The target was the bacteriophage CI repressor N-terminal domain-containing protein from Desulfolithobacter dissulfuricans.

Target sequence: MTFEKIWERIKNETKINNFTELARVAKTTHQYVSRKKKANDFPIKWAYLVAKKYGLSTEWILTGKGPKRLDQQTTRESYENEFLELVDEWLTELTRKEPRRAEWFRYQFEDSFPGFKEWMKRREAQGQGEGDTNRNVA

Starting minibinder sequence: SEDEEESEELIELADEIFGRILDILASMIEAVEEAIEEGPSEELEAELARLRAKQRAAINAFVSFLESQ

In silico complex, binder last:
Amino acid sequence: MTFEKIWERIKNETKINNFTELARVAKTTHQYVSRKKKANDFPIKWAYLVAKKYGLSTEWILTGKGPKRLDQQTTRESYENEFLELVDEWLTELTRKEPRRAEWFRYQFEDSFPGFKEWMKRREAQGQGEGDTNRNVA
Amino acid sequence: SEDEEESEELIELADEIFGRILDILASMIEAVEEAIEEGPSEELEAELARLRAKQRAAINAFVSFLESQ
């Protein structure tokens, strides 16, 4: 998915027509929007804020798939722990089915977040471990 | 306050991590879609359905996290 595809869906379904208006809805600056466009990266938070304002599905804005309107979306509940469990479950399955892609993913993740490995060790020692990466030892 | 600053830093970090995960999922979905075009199979269709379900669940879970902030 590219920034341009998400941006086109937003322009077609909302009154947002320029980056100044997008920045206002996203609670950020025009400069930061321009940076993300150059990086070909559309933050999930921005898609959520646009979707919420205009009654659209965040999934549809991000992917072009699923129902376009919010009232056709699956009921949401708190997913704080489920979010981390989904990531772990998916990585476990990937390791079994496509070990080369799992190694690539681990490398990307550890390169970006070296404290994750320490957090995982803490979690195994206690059987549970959610929290800030900077505070998972306390 | 320090609590608000830590919460905002956590959200930014989670968005970056999750964004990378969604990019990987999107790449895997595209690869399976290309493989289906070359030769459909029940295994490939099942894999696509599982990847799409994980993508949807992950997006909804992160949205719920944002709403809890």
């Amino acid at each position: 998915m590219t920034f341009e595809k998400i941006w086109e869906r937003i322009k077609n379904e909302t009154k947002i027509n320029n980056f100044t208006e997008l920045a206002r809805v996203a609670k950020t600056t025009h400069q930061y929007v321009s940076r993300k466009k150059k990086a070909n990266d559309f933050p999930i938070k921005w898609a959520y804020l646009v979707a919420k304002k205009y009654g659209l599905s965040t999934e549809w804005i991000l992917t072009g798939k699923g129902p376009k309107r919010l009232d056709q979306q699956t009921t949401r509940e708190s997913y704080e722990n489920e979010f981390l469990e989904l990531v772990d479950e998916w990585l476990t399955e990937l390791t079994r089915k496509e070990p080369r892609r799992a190694e690539w993913f681990r490398y990307q993740f550890e390169d970006s977040f070296p404290g994750f490995k320490e957090w995982m060790k803490r979690r195994e020692a206690q059987g549970q471990g959610e929290g800030d990466t900077n505070r998972n030892v306390a | 306050s320090e609590d608000e600053e830590e919460s905002e830093e956590l959200i930014e970090l989670a968005d970056e991590i999750f964004g990378r995960i969604l990019d990987i999922l999107a790449s895997m979905i595209e690869a399976v879609e290309e493989a289906i075009e070359e030769g459909p199979s029940e295994e490939l269709e099942a894999e696509l359905a599982r990847l799409r379900a994980k993508q949807r669940a992950a997006i909804n879970a992160f949205v719920s996290f944002l709403e809890s902030q």

All structures and binding outcomes described here were predicted computationally, and none was measured.

The binder mutant D23N/L48Y/V63I came out far ahead of the starting design in the prediction. The start had no reliable placement, whereas now I63, on the binder's second helix, packed against target Y48 and T58, while binder N23 and Y48 grazed target M1 and K65, respectively. Isoleucine's extra carbon may have improved the fit, although the mutations were not separated. This mutant became the reference, the best design so far, on which further mutants were built and judged.

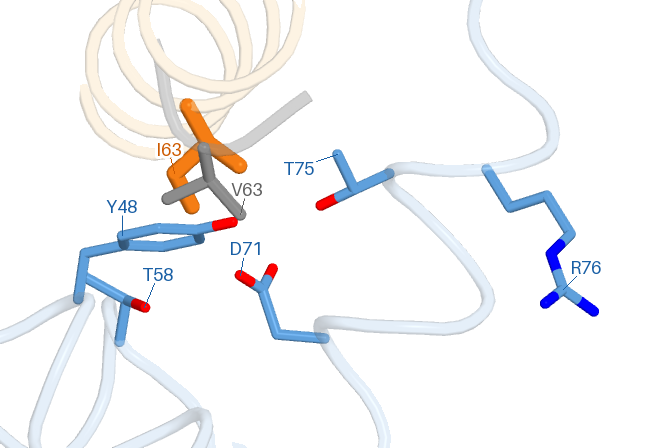
V63I near target Y48 and T58, with the old side chain gray, the new one orange and target residues blue. These views use one predicted model apiece and draw its polar contacts as dashes; only those that persist from model to model count as bonds in the text.

E9D/I21D/F62G scored below the reference. Binder I21, on the first helix, had packed against target W90, which aspartate did not hold, and glycine only brushed target I44, where F62 had rested. Position 9 made no lasting contact either way. The binder shifted, and its D15 and A61 lost packing on target I44 and F83, plausibly because two hydrophobic supports were gone.

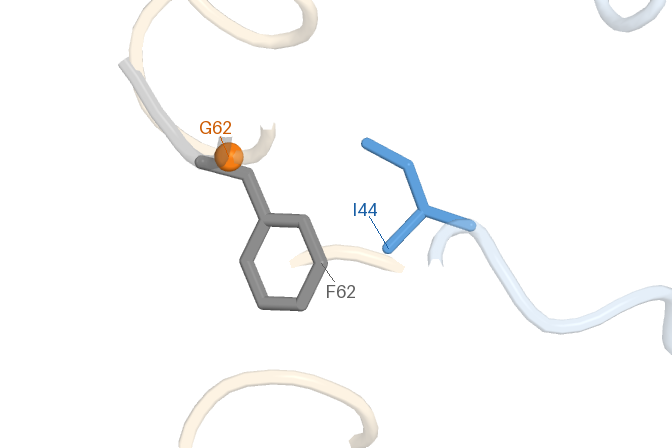
F62G beside target I44, with the old binder laid onto the new pose.

The calculation strongly disfavored Y48E/I63L, which had no dependable binding mode. Binder Y48 had only skimmed target K65, and an opposite charge there did not preserve the complex. Leucine branches farther from the backbone than isoleucine and may have fitted target Y48 and T58 less well.

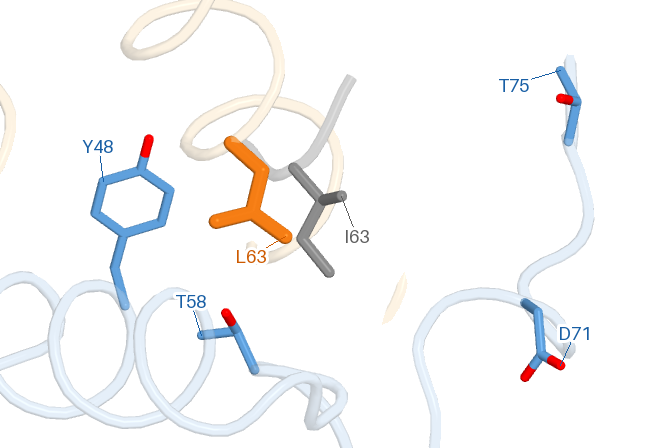
I63L with target Y48 and T58.

With L13M/A61Q, the modelled interface deteriorated sharply and the placement became uncertain. Binder L13 had no stable target contact, but A61 had lain against target E82 and F83, where a longer, polar glutamine may have lacked room.

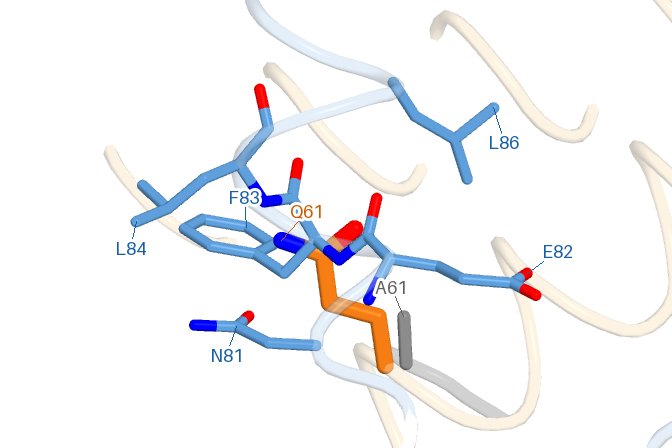
A61Q near target E82 and F83, with the mutant laid onto the earlier pose.

E6L/L10M/A58T scored about level with the reference and was not retained. Binder position 6 still had no steady partner, M10 gained a glancing contact with target S112, F113 and P114, and T58 brushed target L86 as alanine had. These positions seemed peripheral to the interface.

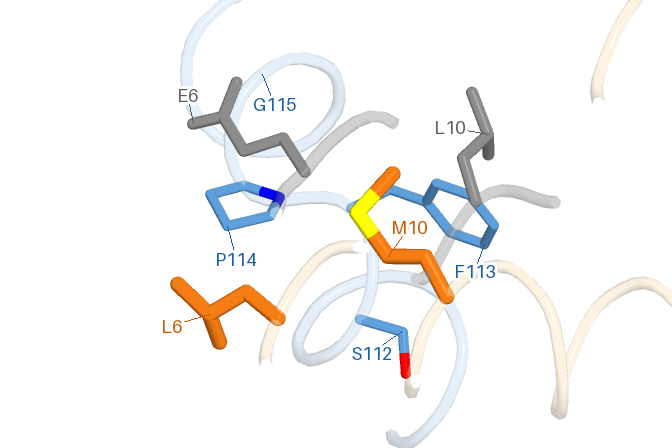
L10M and E6L, with target S112, F113 and P114.

R52H/F62Y/L66I fell far behind in the prediction, leaving no credible pose. On the binder's second helix, R52 had formed a salt bridge with target E59 and packed on target K65, while F62 and L66 had covered target I44 and Y48. Histidine is shorter than arginine and mostly neutral, tyrosine adds a polar hydroxyl, and isoleucine branches differently from leucine, so any of the three could have been responsible.

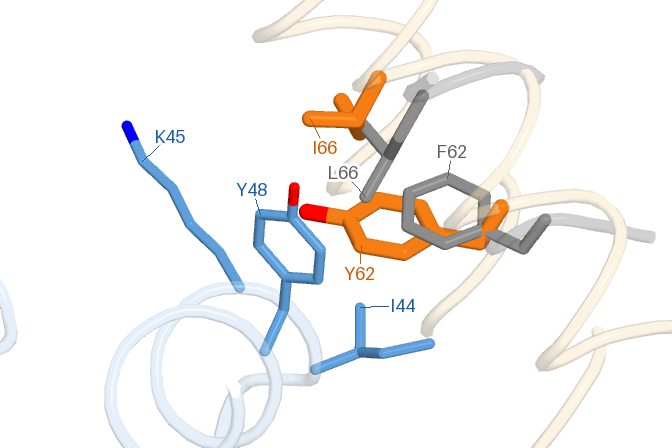
F62Y and L66I with target I44, K45 and Y48.

L13F/F18L was also heavily disfavored by the calculation and could not be placed reliably. Binder L13 had no persistent contact to lose, whereas F18 had packed against target F83. Removing that ring may have mattered, as may the added bulk at position 13.

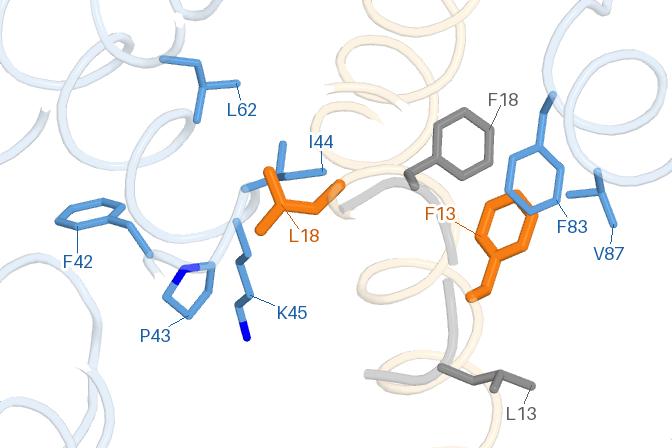
F18L and L13F with target I44, F83 and their neighbors, the mutant laid onto the earlier pose.

I11K/L22E/R52I scored far below the reference, with no settled pose. Binder I11 had grazed target K45, so lysine risked repulsion, and glutamate put a charge where L22 had packed against target M1 and I44. Isoleucine, in turn, could not reproduce the salt bridge from binder R52 to target E59.

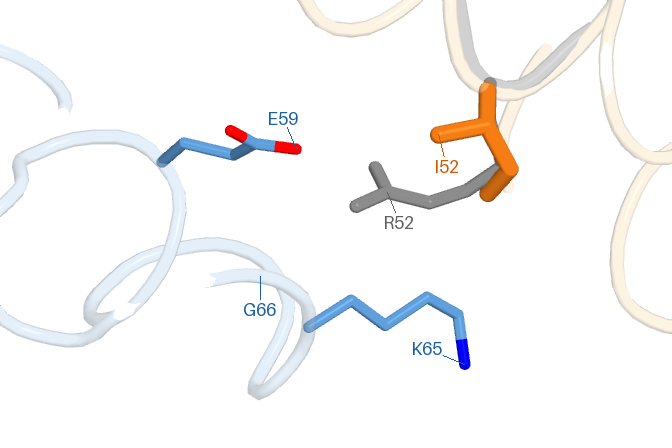
R52I near target E59 and K65, with the mutant laid onto the earlier pose.

The modelled interface deteriorated severely with N23Q/E33V/A61R, and the pose was no longer trustworthy. Binder N23 had touched target M1 only lightly, but valine removed the charge that paired E33 with target K65. Arginine, like glutamine earlier, may also have been too large to replace binder A61 against target E82 and F83.

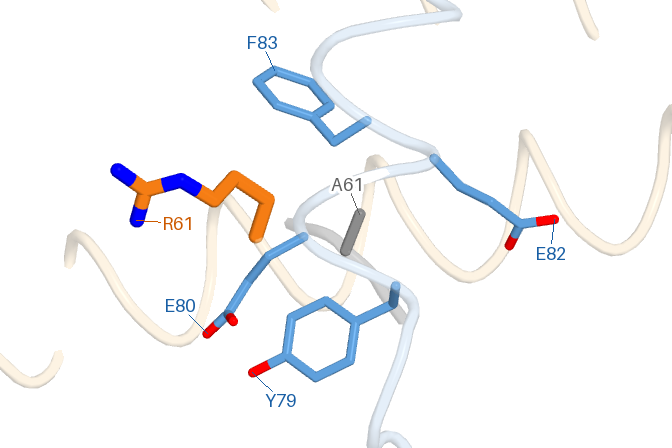
A61R with target E82 and F83.

R52H/A58V came out far behind in the prediction, again without a reliable placement. Binder A58 had only brushed target L86 and had tolerated threonine, which resembles valine in shape. Loss of the salt bridge from binder R52 to target E59 was therefore the likelier cause, though it was not isolated.

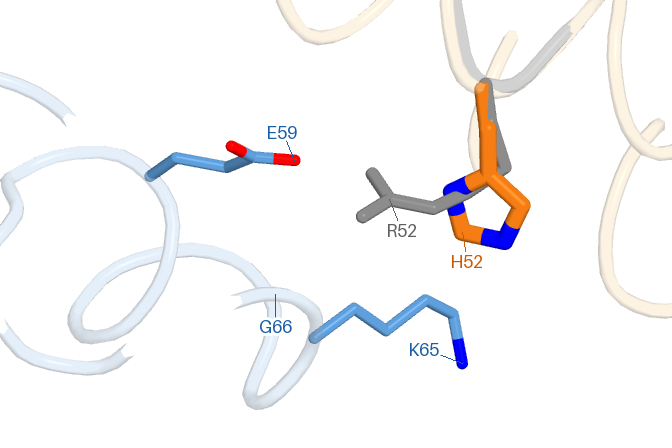
R52H near target E59 and K65, with the mutant laid onto the earlier pose.

A14E/F18Y scored above the reference and replaced it. Both first-helix positions gave up contact with target F83, a light touch for A14 and packing for F18, and the new Y18 grazed target I44 instead. As the binder shifted, its A61 also left target F83, while its N23 gained a hydrogen bond to the backbone of target M1. The benefit may have come from this repositioning, since the new side chains made little contact.

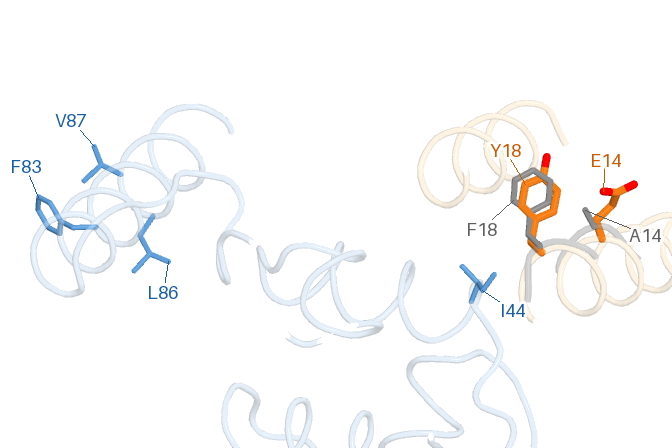
F18Y and A14E with target I44, F83, L86 and V87.

The calculation disfavored I29D/L66W by a wide margin and gave no convincing pose. Binder I29 had packed against target K65, and L66 against target K45 and Y48. Aspartate offers little nonpolar surface to a lysine's hydrocarbon stem, and tryptophan may have been too bulky for the site leucine filled.

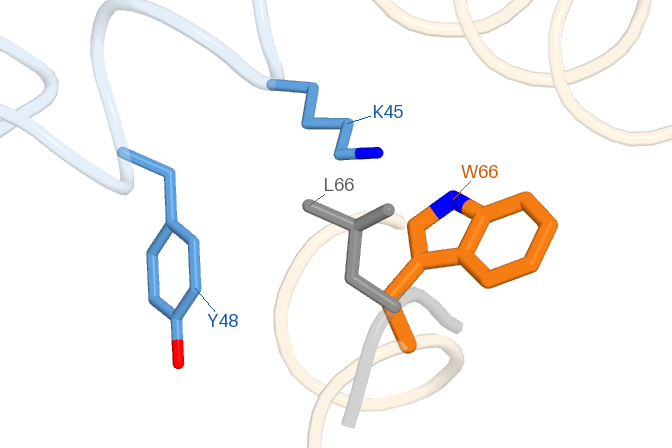
L66W near target K45 and Y48, with the mutant laid onto the earlier pose.

N23D/Y48L/I63V, which restored three starting residues, scored far below the reference. Binder D23 kept the hydrogen bond to target M1 and V63 still packed on target Y48 and T58, but L48 lost the light contact with target K65. The pose shifted, costing binder L22 its packing on target M1 and binder E67 its hydrogen bond to target Y48. Binder R56 gained a salt bridge with target E59, but binder R52 now lay close to the like charge of target K65. The restored residues thus seemed to act through the binder's overall seating.

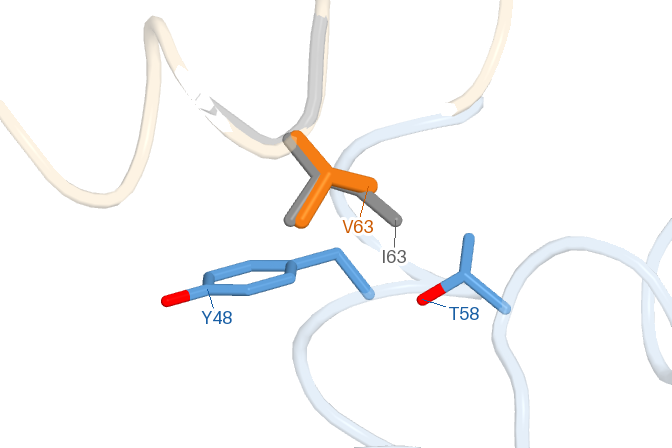
I63V with target Y48 and T58, the old binder laid onto the new pose.

Under F62I/E67S, the modelled interface deteriorated greatly. Binder F62 had spanned target I44 and K45, but isoleucine reached only I44. Serine, presumably too short, barely met target Y48, where E67 had both packed and hydrogen bonded. Binder D15 also lost its packing on target I44 and its hydrogen bond to the target K45 backbone, and binder I59 left target T58.

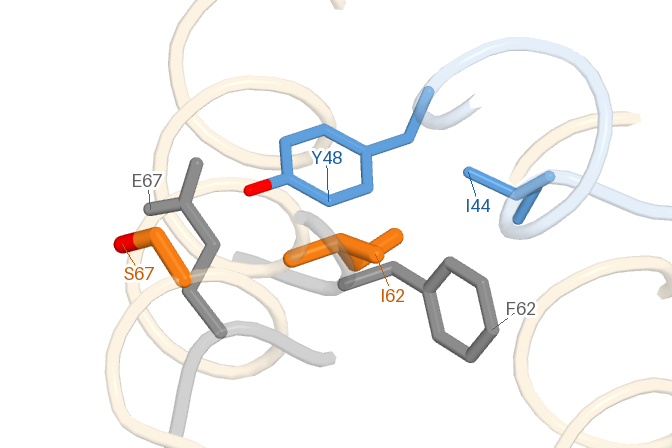
F62I and E67S with target I44 and Y48, the old binder laid onto the new pose.

Y18T/E33F finished far behind in the prediction and had no well-defined pose. Binder Y18 had merely grazed target I44, whereas E33 had formed a salt bridge with target K65. Losing that charge pair was a plausible cause, as with E33V, although the smaller residue at position 18 may have contributed.

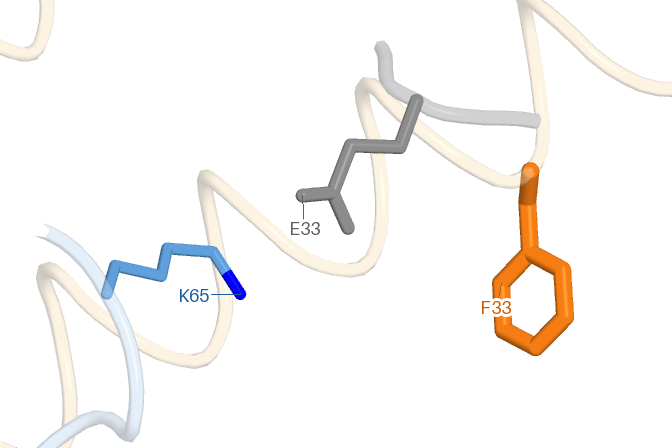
E33F near target K65, with the mutant laid onto the earlier pose.

I29Y/Y48R was disfavored by the calculation. Binder Y29 packed on target K65 as isoleucine had, but R48 lost the light contact with that lysine, perhaps through charge repulsion. Binder Q55 also left target T63, and a new salt bridge from binder R56 to target E59 did not compensate.

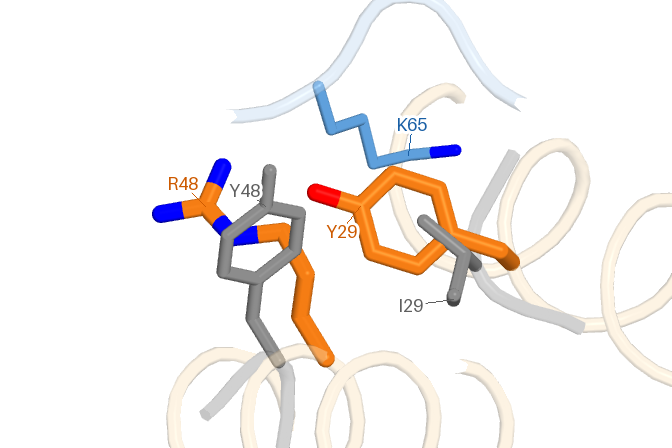
I29Y and Y48R with target K65.

R56Q/I59S scored far below the reference and lacked a secure placement. Binder R56 had packed against target E59, and binder I59 against target T58, E59 and L62. Small, polar serine probably left that patch uncovered, while glutamine removed a positive charge beside an acidic residue.

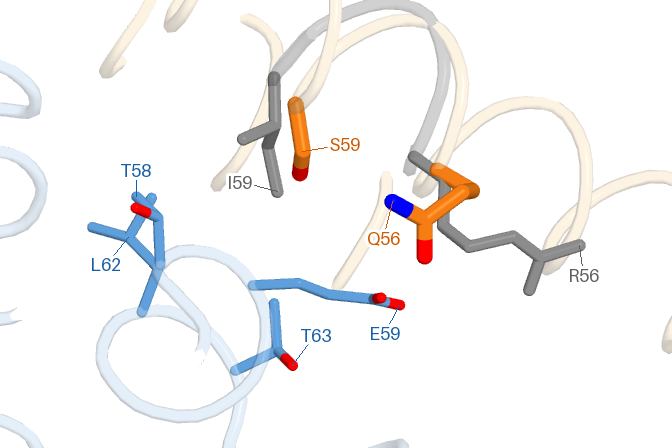
I59S and R56Q with target T58, E59, L62 and T63, the mutant laid onto the earlier pose.

L13E/E37A came out ahead in the prediction and became the reference. Neither first-helix position held a steady target contact before or after, so the contacts did not explain the gain.

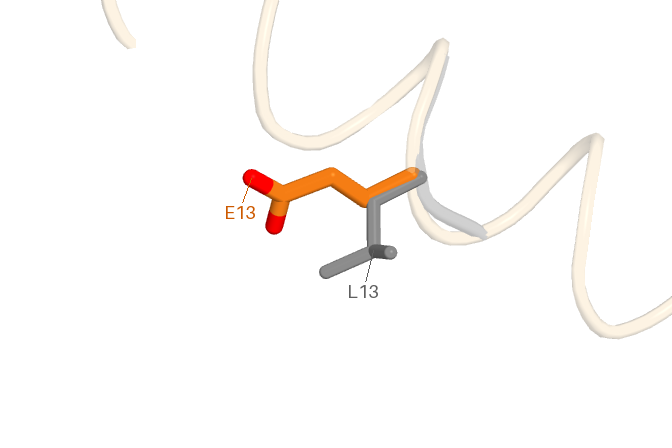
L13E, with the old binder laid onto the new pose and no target residue close enough to be drawn.

The best design overall thus combined D23N/L48Y/V63I, A14E/F18Y and L13E/E37A. It scored far above the start, and its interface was predicted with confidence.

Final sequence: SEDEEESEELIEEEDEIYGRILNILASMIEAVEEAIAEGPSEELEAEYARLRAKQRAAINAFISFLESQ

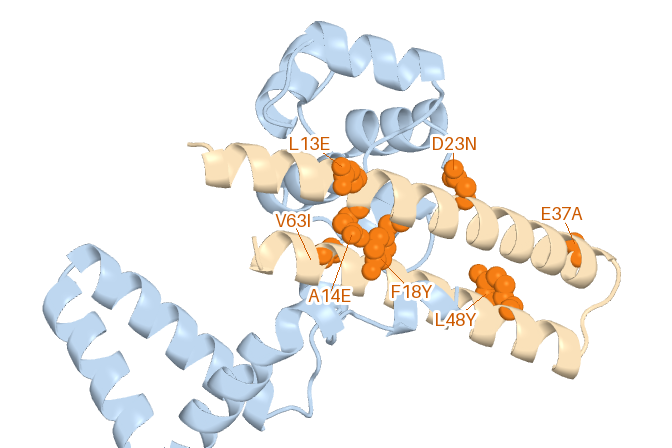
The whole final complex, with the target pale blue, the binder pale orange and side chains that differ from the start as orange spheres.

Taken together, the predictions favored a closely fitted hydrophobic face on the binder's second helix: I59 against target T58, E59 and L62, F62 against target I44, I63 against target Y48 and T58, and L66 against target K45 and Y48. On the first helix, binder L22 covered target M1 and I44. Polar side chains completed the modelled interface, with binder E33 and R52 pairing with target K65 and E59, and binder E67 hydrogen bonding to target Y48. Binder D15 bonded to the backbone of target I44 and K45, and binder N23 to that of target M1, while binder Q55 and R56 packed on target T63 and E59. The better designs also had tyrosine at binder positions 18 and 48, despite little direct contact.

The predictions disfavored mutants that removed the charge at binder position 33 or 52, put polar residues at 22 or 59, shortened E67, enlarged A61, or reshaped 62, 63 or 66, even conservatively. Because mutations were always made in groups, these preferences remained inferences rather than isolated effects.